Nanobody variants against the S1 domain of Rrp4

The target is the S1 motif domain of Rrp4 from Methanosarcina mazei, a component of the RNA-degrading exosome complex. The site spans several strands and their neighbouring loops, and mixes hydrophobic side chains, charged groups and exposed backbone.

Target sequence: NDVVIGVVIVVTPSNWILDIAAPYDGLLHVSEYPRRVESREMPEILDVGDSVILRVRDVDSSMKIELALR

Starting nanobody sequence: QLQLVESGGGLVQAGGSMRLSCAASGSISIYRMGWHRQAPGKQRELVAAIGPYHTNYDDSVKGRFTISRDNTKNTVYLQMNSLKVEDTAVYYCAREDFDSLDDAYWGQGTQVTVSS

In silico complex, binder last:
């Protein structure tokens, strides 16, 4: 029930930050990728401007919208 | 340091309209901007948010409020139509920080009072 389309707006050393149709930005932590990813490799996987379909994994009182690839 | 200044609040009759503005001292183009409100005795709540690609509205304002932005003027707007007494609150503009959802820049707030 919690599928969103996100557009990557920032790549940090450990997160892809995505604009999503939700109250707050989405975070996709690098550990969600099925293999180990170095920080310098992150833009090769998803870069600013890329659209991706994601699932909302957790929405808690700290107002993080944690995302997952599956 | 980023400064956000809200304007446009005041007294309005129920059923009326009002437009709020939030002028930023720096670029907002890649950031998620939001309008929040706080009524007396209540917790501050998100009303509407706008990112570079998407918008989001609280269910209580859908169809009545419209958030928009003008990145060339570093300004965010909230058009409020069909105002209700329940919309009475101080309205705050915020810019979300990418790395910490608890670290946003906030404006000083502008009072909106809806009279019956």
């Amino acid at each position: 029930n919690d599928v969103v389309i996100g557009v990557v707006i920032v790549v940090t050393p450990s997160n892809w930050i995505l604009d999503i149709a939700a109250p707050y930005d989405g975070l996709l932590h690098v550990s969600e990728y099925p293999r180990r990813v170095e920080s310098r490799e992150m833009p090769e996987i998803l870069d600013v401007g890329d659209s991706v379909i994601l699932r909302v994994r957790d929405v808690d009182s700290s107002m993080k919208i944690e995302l997952a690839l599956r | 340091q980023l400064q956000l200044v809200e304007s446009g609040g005041g007294l309005v009759q129920a059923g009326g309209s009002m437009r709020l503005s939030c002028a930023a001292s720096g670029s907002i183009s890649i950031y998620r901007m939001g309008w929040h409100r706080q009524a007396p005795g209540k917790q501050r709540e998100l009303v509407a948010a706008i990112g570079p690609y998407h918008t989001n509205y609280d269910d209580s304002v859908k169809g009545r409020f419209t958030i928009s932005r003008d990145n060339t003027k570093n300004t965010v707007y909230l058009q409020m139509n069909s105002l209700k007494v329940e919309d009475t609150a101080v309205y705050y503009c915020a810019r979300e920080d990418f790395d910490s959802l608890d670290d946003a820049y906030w404006g000083q707030g502008t009072q909106v009072t809806v009279s019956s």

Numbering is sequential along each chain and follows no antibody scheme. On the target, the strands contribute I5, V7, I9, V10, I17, D19 and L27, while the loops supply the stretch from I20 to D25, along with K64. All structures and binding effects described here come from computation, and none has been measured. Each variant is made from, and compared with, the best design so far, called the template.

1. N56Y changes a CDR2 asparagine that rests against target A22 and P23. The variant is predicted to bind more tightly and becomes the template. Tyrosine meets the same residues, so the gain probably lies in the quality of the fit: a flat aromatic ring suits the nonpolar surfaces of alanine and proline.

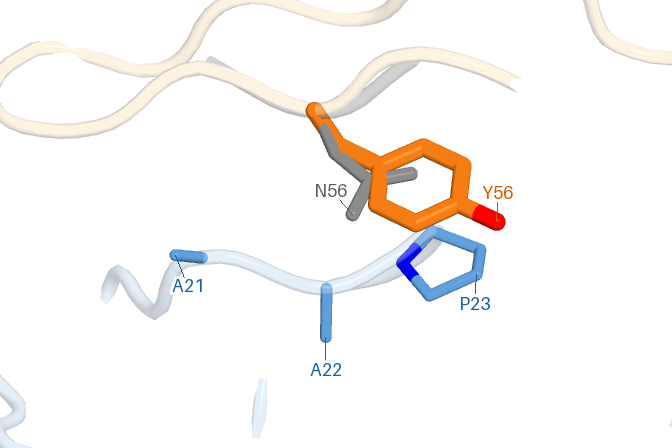
N56Y beside target A21, A22 and P23, with the old side chain gray, the new one orange and target residues blue. Here and below, any dashes link polar atoms that lie close in one sampled model; the text follows the consensus of the predictions, so the two can differ.

2. L101Y replaces a CDR3 leucine lying against target M63 and K64. Computed binding is about the same, and the template keeps leucine. The tyrosine only grazes target S62, which suggests that the leucine's contacts contribute little in this template.

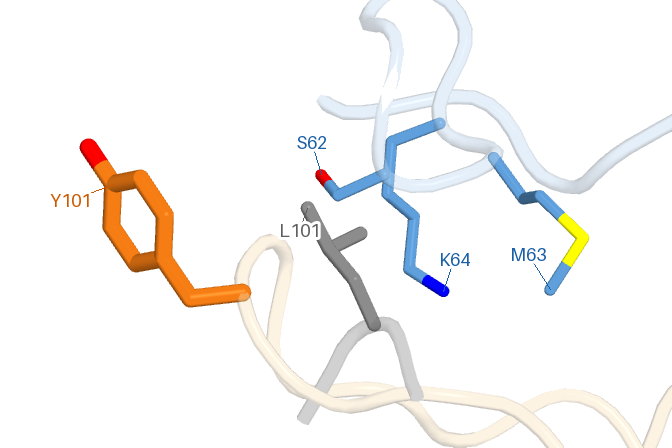
L101Y with target S62, M63 and K64.

3. Y56Q puts glutamine in place of the binder tyrosine covering target A22 and P23. The edit is predicted to be very harmful and is dropped. The variant has no reliable modelled position on the target, so its contacts are unknown. A flexible, polar amide is presumably a poor substitute for a ring on this patch.

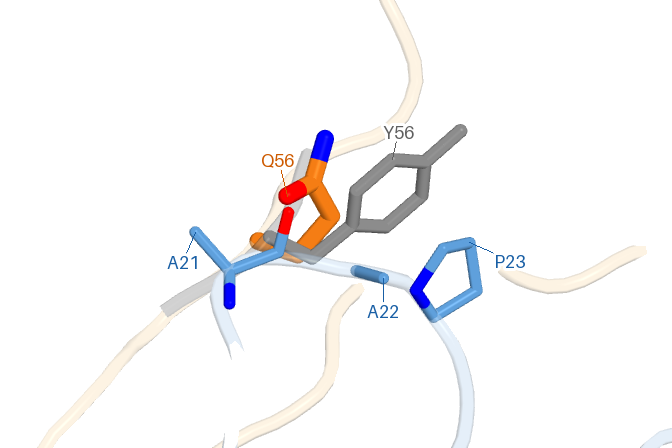
Y56Q with target A21, A22 and P23.

4. R32L alters a CDR1 arginine that forms salt bridges with target D19 and D25, hydrogen-bonds to the backbone of I20 and A22, and lies against Y24 and D25. Computed binding goes down sharply, so arginine stays. No dependable arrangement of the complex emerges. Leucine has neither a charge nor side-chain hydrogen-bond donors, and probably leaves those target groups without a partner.

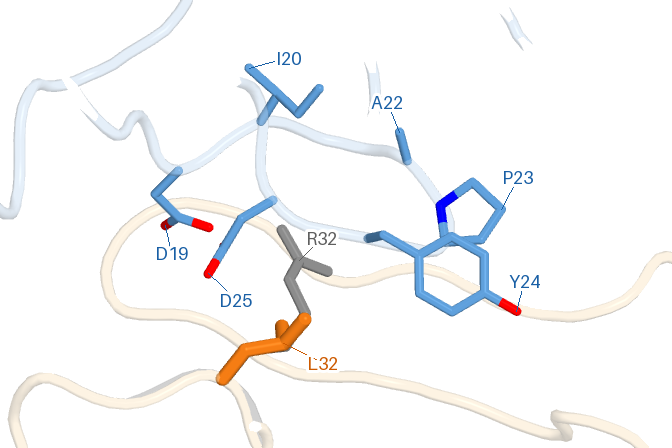
R32L laid onto the template's pose, with target D19, I20 and A22 to D25.

5. R32Y offers a ring and a hydroxyl where the binder's arginine bridges target D19 and D25. This variant is a far poorer predicted binder and is set aside. It cannot be placed with confidence, but a neutral hydroxyl seems unlikely to reproduce arginine's spread of charged hydrogen bonds.

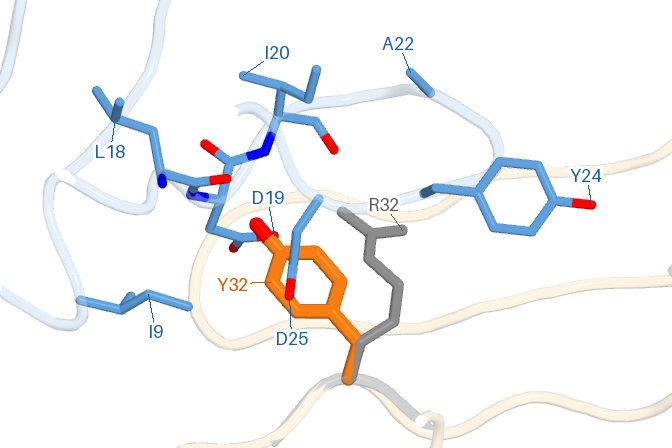
R32Y laid onto the template's pose, with target residues including I9, D19, Y24 and D25.

6. D97W enlarges a CDR3 aspartate that only brushes target K64. The edit is predicted to be tolerated, with no clear gain, and is not kept. W97 hydrogen-bonds to K64 through its backbone, and binder E96 no longer sits near the like charge of target D25. The indole itself finds no steady partner, which may be why it adds little.

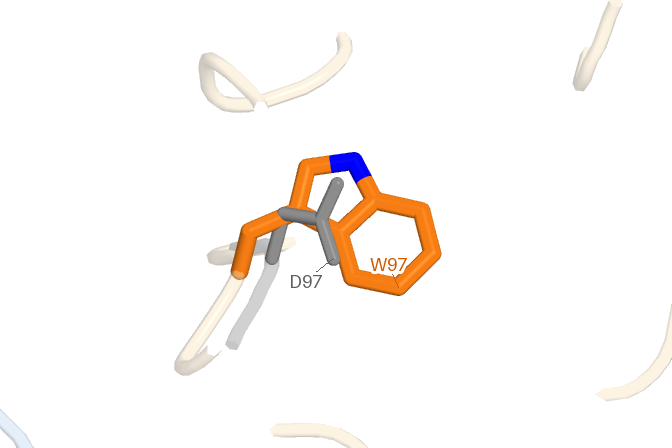
D97W, with no target residue close enough to be drawn.

7. H54R changes a CDR2 histidine nestled against target D19, I20 and A21. The histidine also hydrogen-bonds to the backbone of target I5 and, through its own backbone, to D19. The variant is predicted to bind much more weakly, and histidine is retained. With no trustworthy pose to inspect, one plausible reading is that arginine is too long for a niche that fits a compact ring.

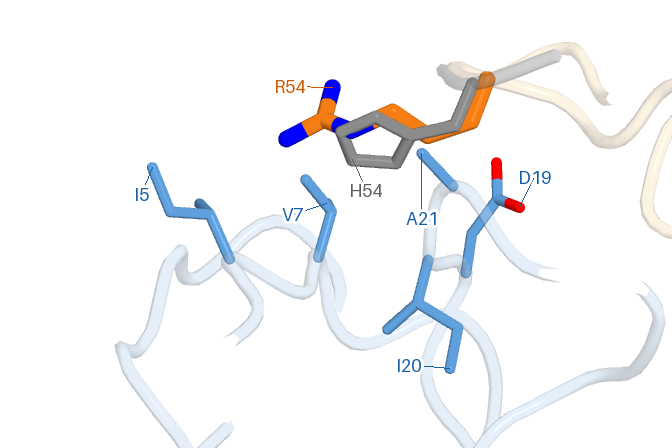
H54R with target I5, V7, D19, I20 and A21.

8. R32H puts histidine in place of the binder arginine that reaches target D19, D25 and the backbone between them. The edit is predicted to be severely damaging and is discarded. The variant's placement is uncertain. Histidine can donate hydrogen bonds, but it is shorter and mostly uncharged, so it probably cannot span the aspartates.

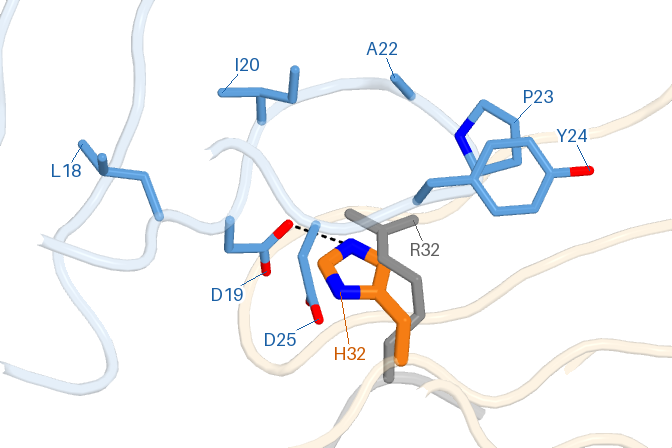
R32H with target L18 to I20 and A22 to D25.

9. R32S trims the same binder arginine, the partner of target D19 and D25, to a small polar residue. Computed binding goes down steeply, leaving the template unchanged. No convincing complex is modelled. Serine likely falls well short of the aspartates and leaves a gap.

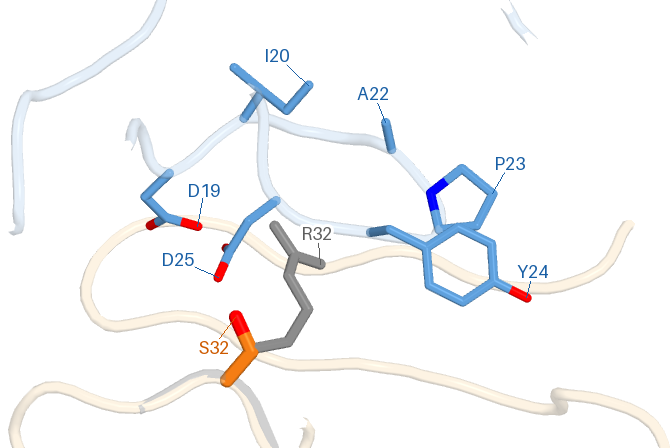
R32S laid onto the template's pose, with target D19, I20 and A22 to D25.

10. G51Y adds a large side chain to a CDR2 glycine in faint contact with target D19. The result is a much poorer predicted binder, and glycine stays. There is no reliable pose to read. Tyrosine may crowd the interface or distort the loop carrying binder P52, Y53 and H54, all of which touch target D19.

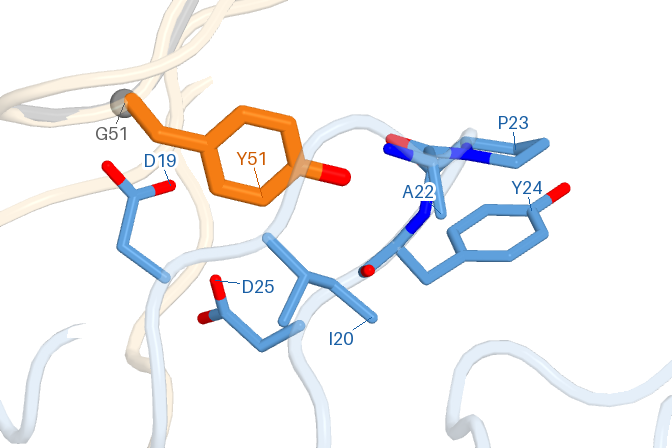
G51Y laid onto the template's pose, with target D19, I20 and A22 to D25.

11. Y56F removes the hydroxyl from the binder tyrosine over target A22 and P23. This is predicted to be harmless but no improvement, so the template keeps tyrosine. Phenylalanine covers the same residues, pointing to the ring as the useful part of the side chain.

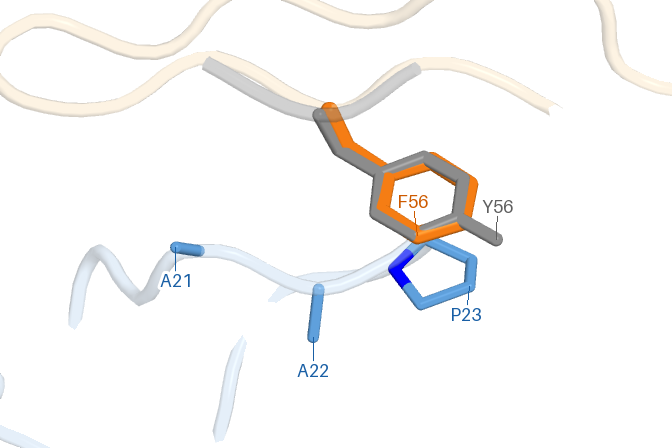
Y56F with target A21, A22 and P23.

12. E96W replaces a CDR3 glutamate whose negative charge lies close to that of target D25. Computed binding goes up, and W96 joins Y56 in the template. The tryptophan settles against target Y24 and M63. Relief of repulsion and added nonpolar contact may both help, and this edit cannot separate them.

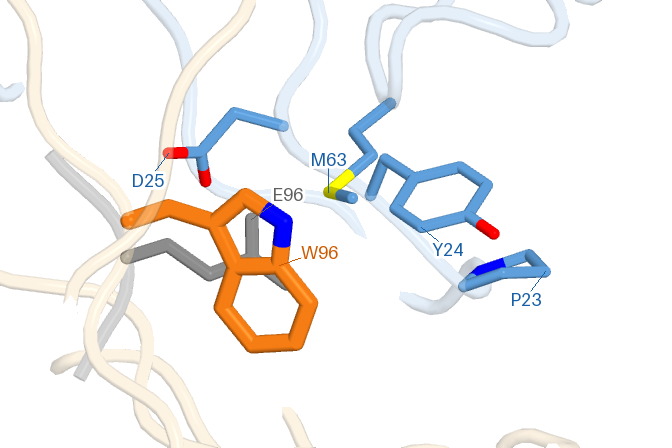
E96W with target P23, Y24, D25 and M63.

13. R32P substitutes proline for the binder arginine, which still pairs with target D19 and D25 and bonds to the loop backbone. The variant is predicted to bind far more weakly and is dropped. Its position on the target is unresolved. Proline offers none of arginine's polar interactions and may also bend CDR1.

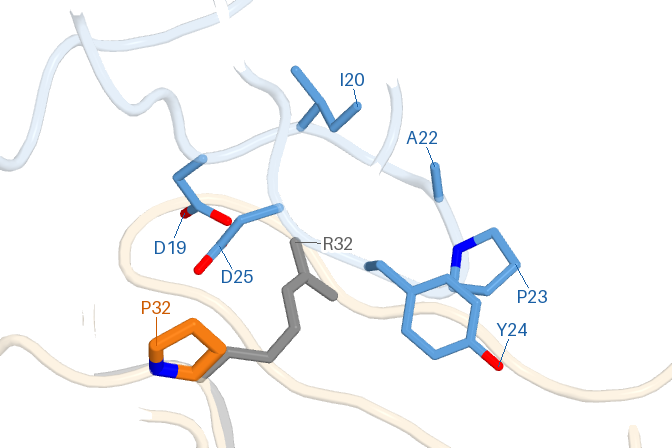
R32P laid onto the template's pose, with target D19, I20 and A22 to D25.

14. D103F changes a CDR3 aspartate that has no lasting contact with the target. The edit is predicted to be advantageous and is carried forward. F103 lies against target Y24, and other contacts shift. Binder W96 leaves target M63 to touch and hydrogen-bond with D25, binder L101 gains target L27, and binder R32 loses its packing against D25 while keeping the salt bridge. The gain may come from covering Y24, from this rearrangement, or from both.

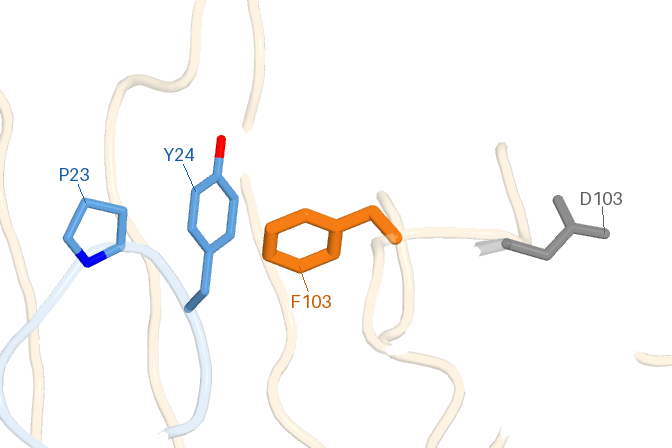
D103F with target P23 and Y24, the old binder laid onto the new pose.

15. D102R reverses the charge of a CDR3 aspartate that skims target Y24. Computed binding hardly moves, and the template stays as it is. The arginine finds no steady partner, although binder R32 regains its packing against target D25. Position 102 probably faces mostly solvent, where either charge is acceptable.

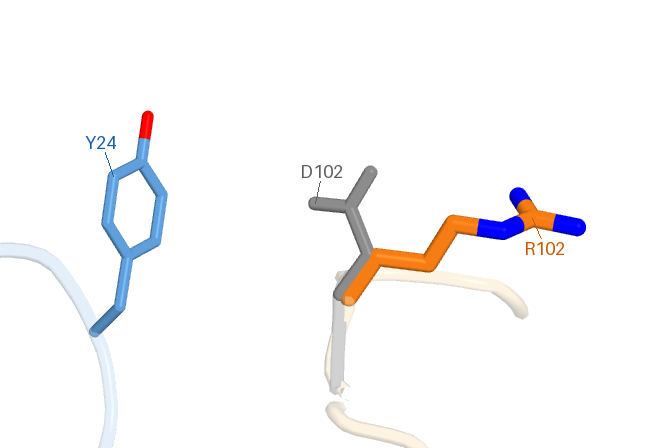
D102R with target Y24.

16. R32Y is now made in the template carrying W96 and F103, where the arginine bridges target D19 and D25, bonds to the I20 and A22 backbone, and touches P23 and Y24. The edit is again predicted to be very harmful and is not kept. No credible pose results, suggesting that the added CDR3 packing cannot make up for the arginine's polar network.

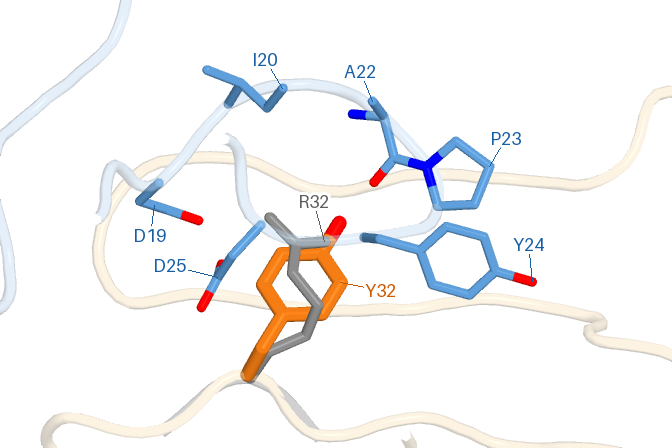
R32Y laid onto the current template's pose, with target D19, I20 and A22 to D25.

17. G51M gives a flexible, unbranched side chain to the binder glycine that just reaches target D19. Computed binding goes down a long way, so glycine remains. This variant cannot be placed reliably either. Since methionine fares as tyrosine did, the position probably lacks room or needs glycine's backbone freedom, though small replacements are untested.

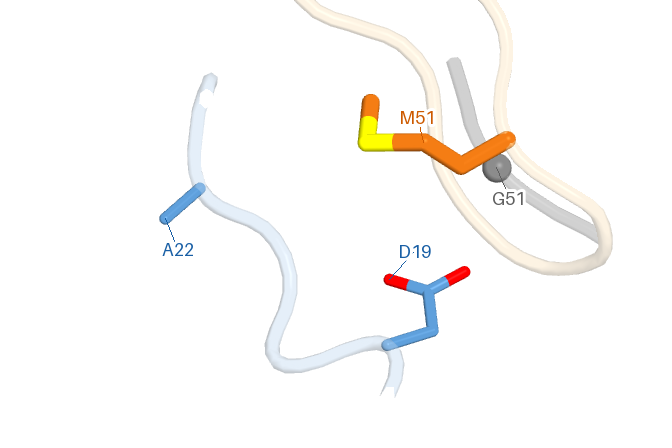
G51M with target D19 and A22.

18. H54S shrinks the binder histidine that bonds to the backbone of target I5 and fits against D19, I20 and A21. The variant is a far poorer predicted binder and is set aside. Serine keeps the backbone bond to D19, adds a side-chain bond to it and still touches A21, but loses the I5 bond and the packing against D19 and I20. Binder R32 also loses its bond to target I20, while gaining contact with D25, and binder P52 slips off target D19. Taken with H54R, this suggests that histidine's size and shape both fill the niche and support its neighbours.

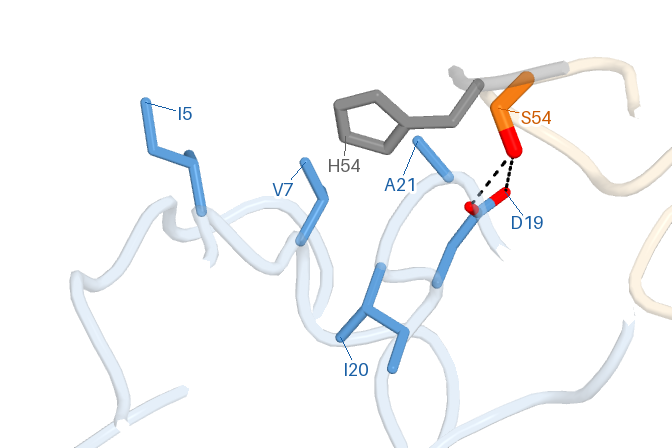
H54S with target I5, V7, D19, I20 and A21.

19. Y56L swaps the binder's ring over target A22 and P23 for a branched aliphatic side chain. The edit is predicted to be strongly damaging, and tyrosine stays. Leucine touches the same residues, so the contacts alone do not explain the drop. Across the variants at this position, a flat aromatic face seems to matter more than hydrophobicity as such.

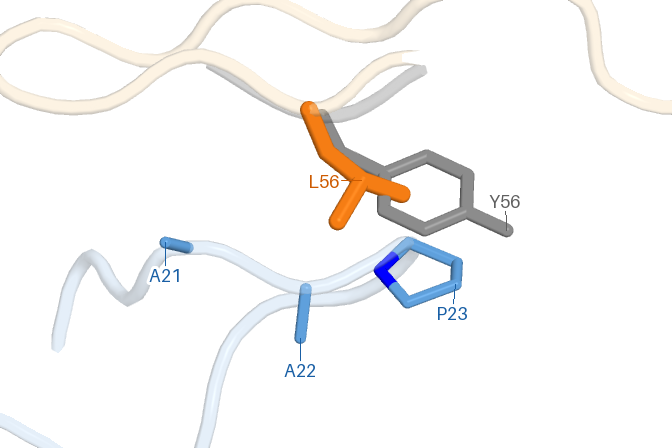
Y56L with target A21, A22 and P23.

The best design overall is N56Y+E96W+D103F. It is a far better predicted binder than the starting nanobody, and its interface is modelled with moderate confidence.

Final sequence: QLQLVESGGGLVQAGGSMRLSCAASGSISIYRMGWHRQAPGKQRELVAAIGPYHTYYDDSVKGRFTISRDNTKNTVYLQMNSLKVEDTAVYYCARWDFDSLDFAYWGQGTQVTVSS

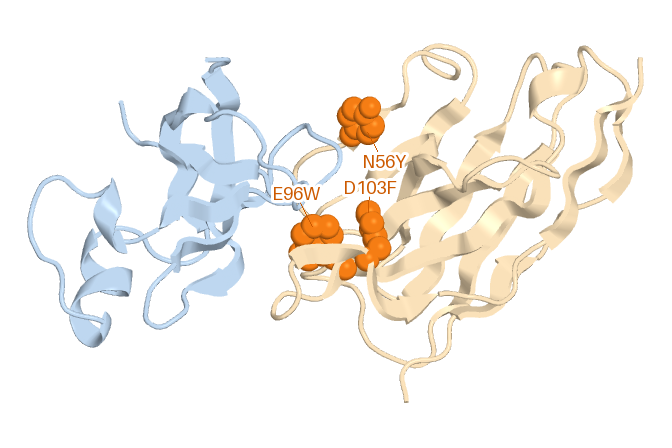
The whole final complex, with the target pale blue, the binder pale orange and the side chains from N56Y+E96W+D103F as orange spheres.

The predictions favor a polar core with aromatic packing around it. At the core, binder position 32 needs arginine to pair with target D19 and D25 and bond to the backbone between them. Nearby, binder position 54 does best with histidine and position 51 with glycine. Around this core, the favored binder residues are tyrosine or phenylalanine at 56 over target A22 and P23, tryptophan at 96 against target Y24 and D25, and phenylalanine at 103 against Y24. Binder P52, Y53 and F98 cover the target's hydrophobic strands, though no variant tests them.

Binder positions 97, 101 and 102 each accept a quite different side chain with little computed effect. What the predictions argue against is replacing binder R32, adding bulk at 51, putting a much longer or smaller residue at 54, giving up the aromatic ring at 56 and, probably, leaving a negative charge at 96 beside target D25.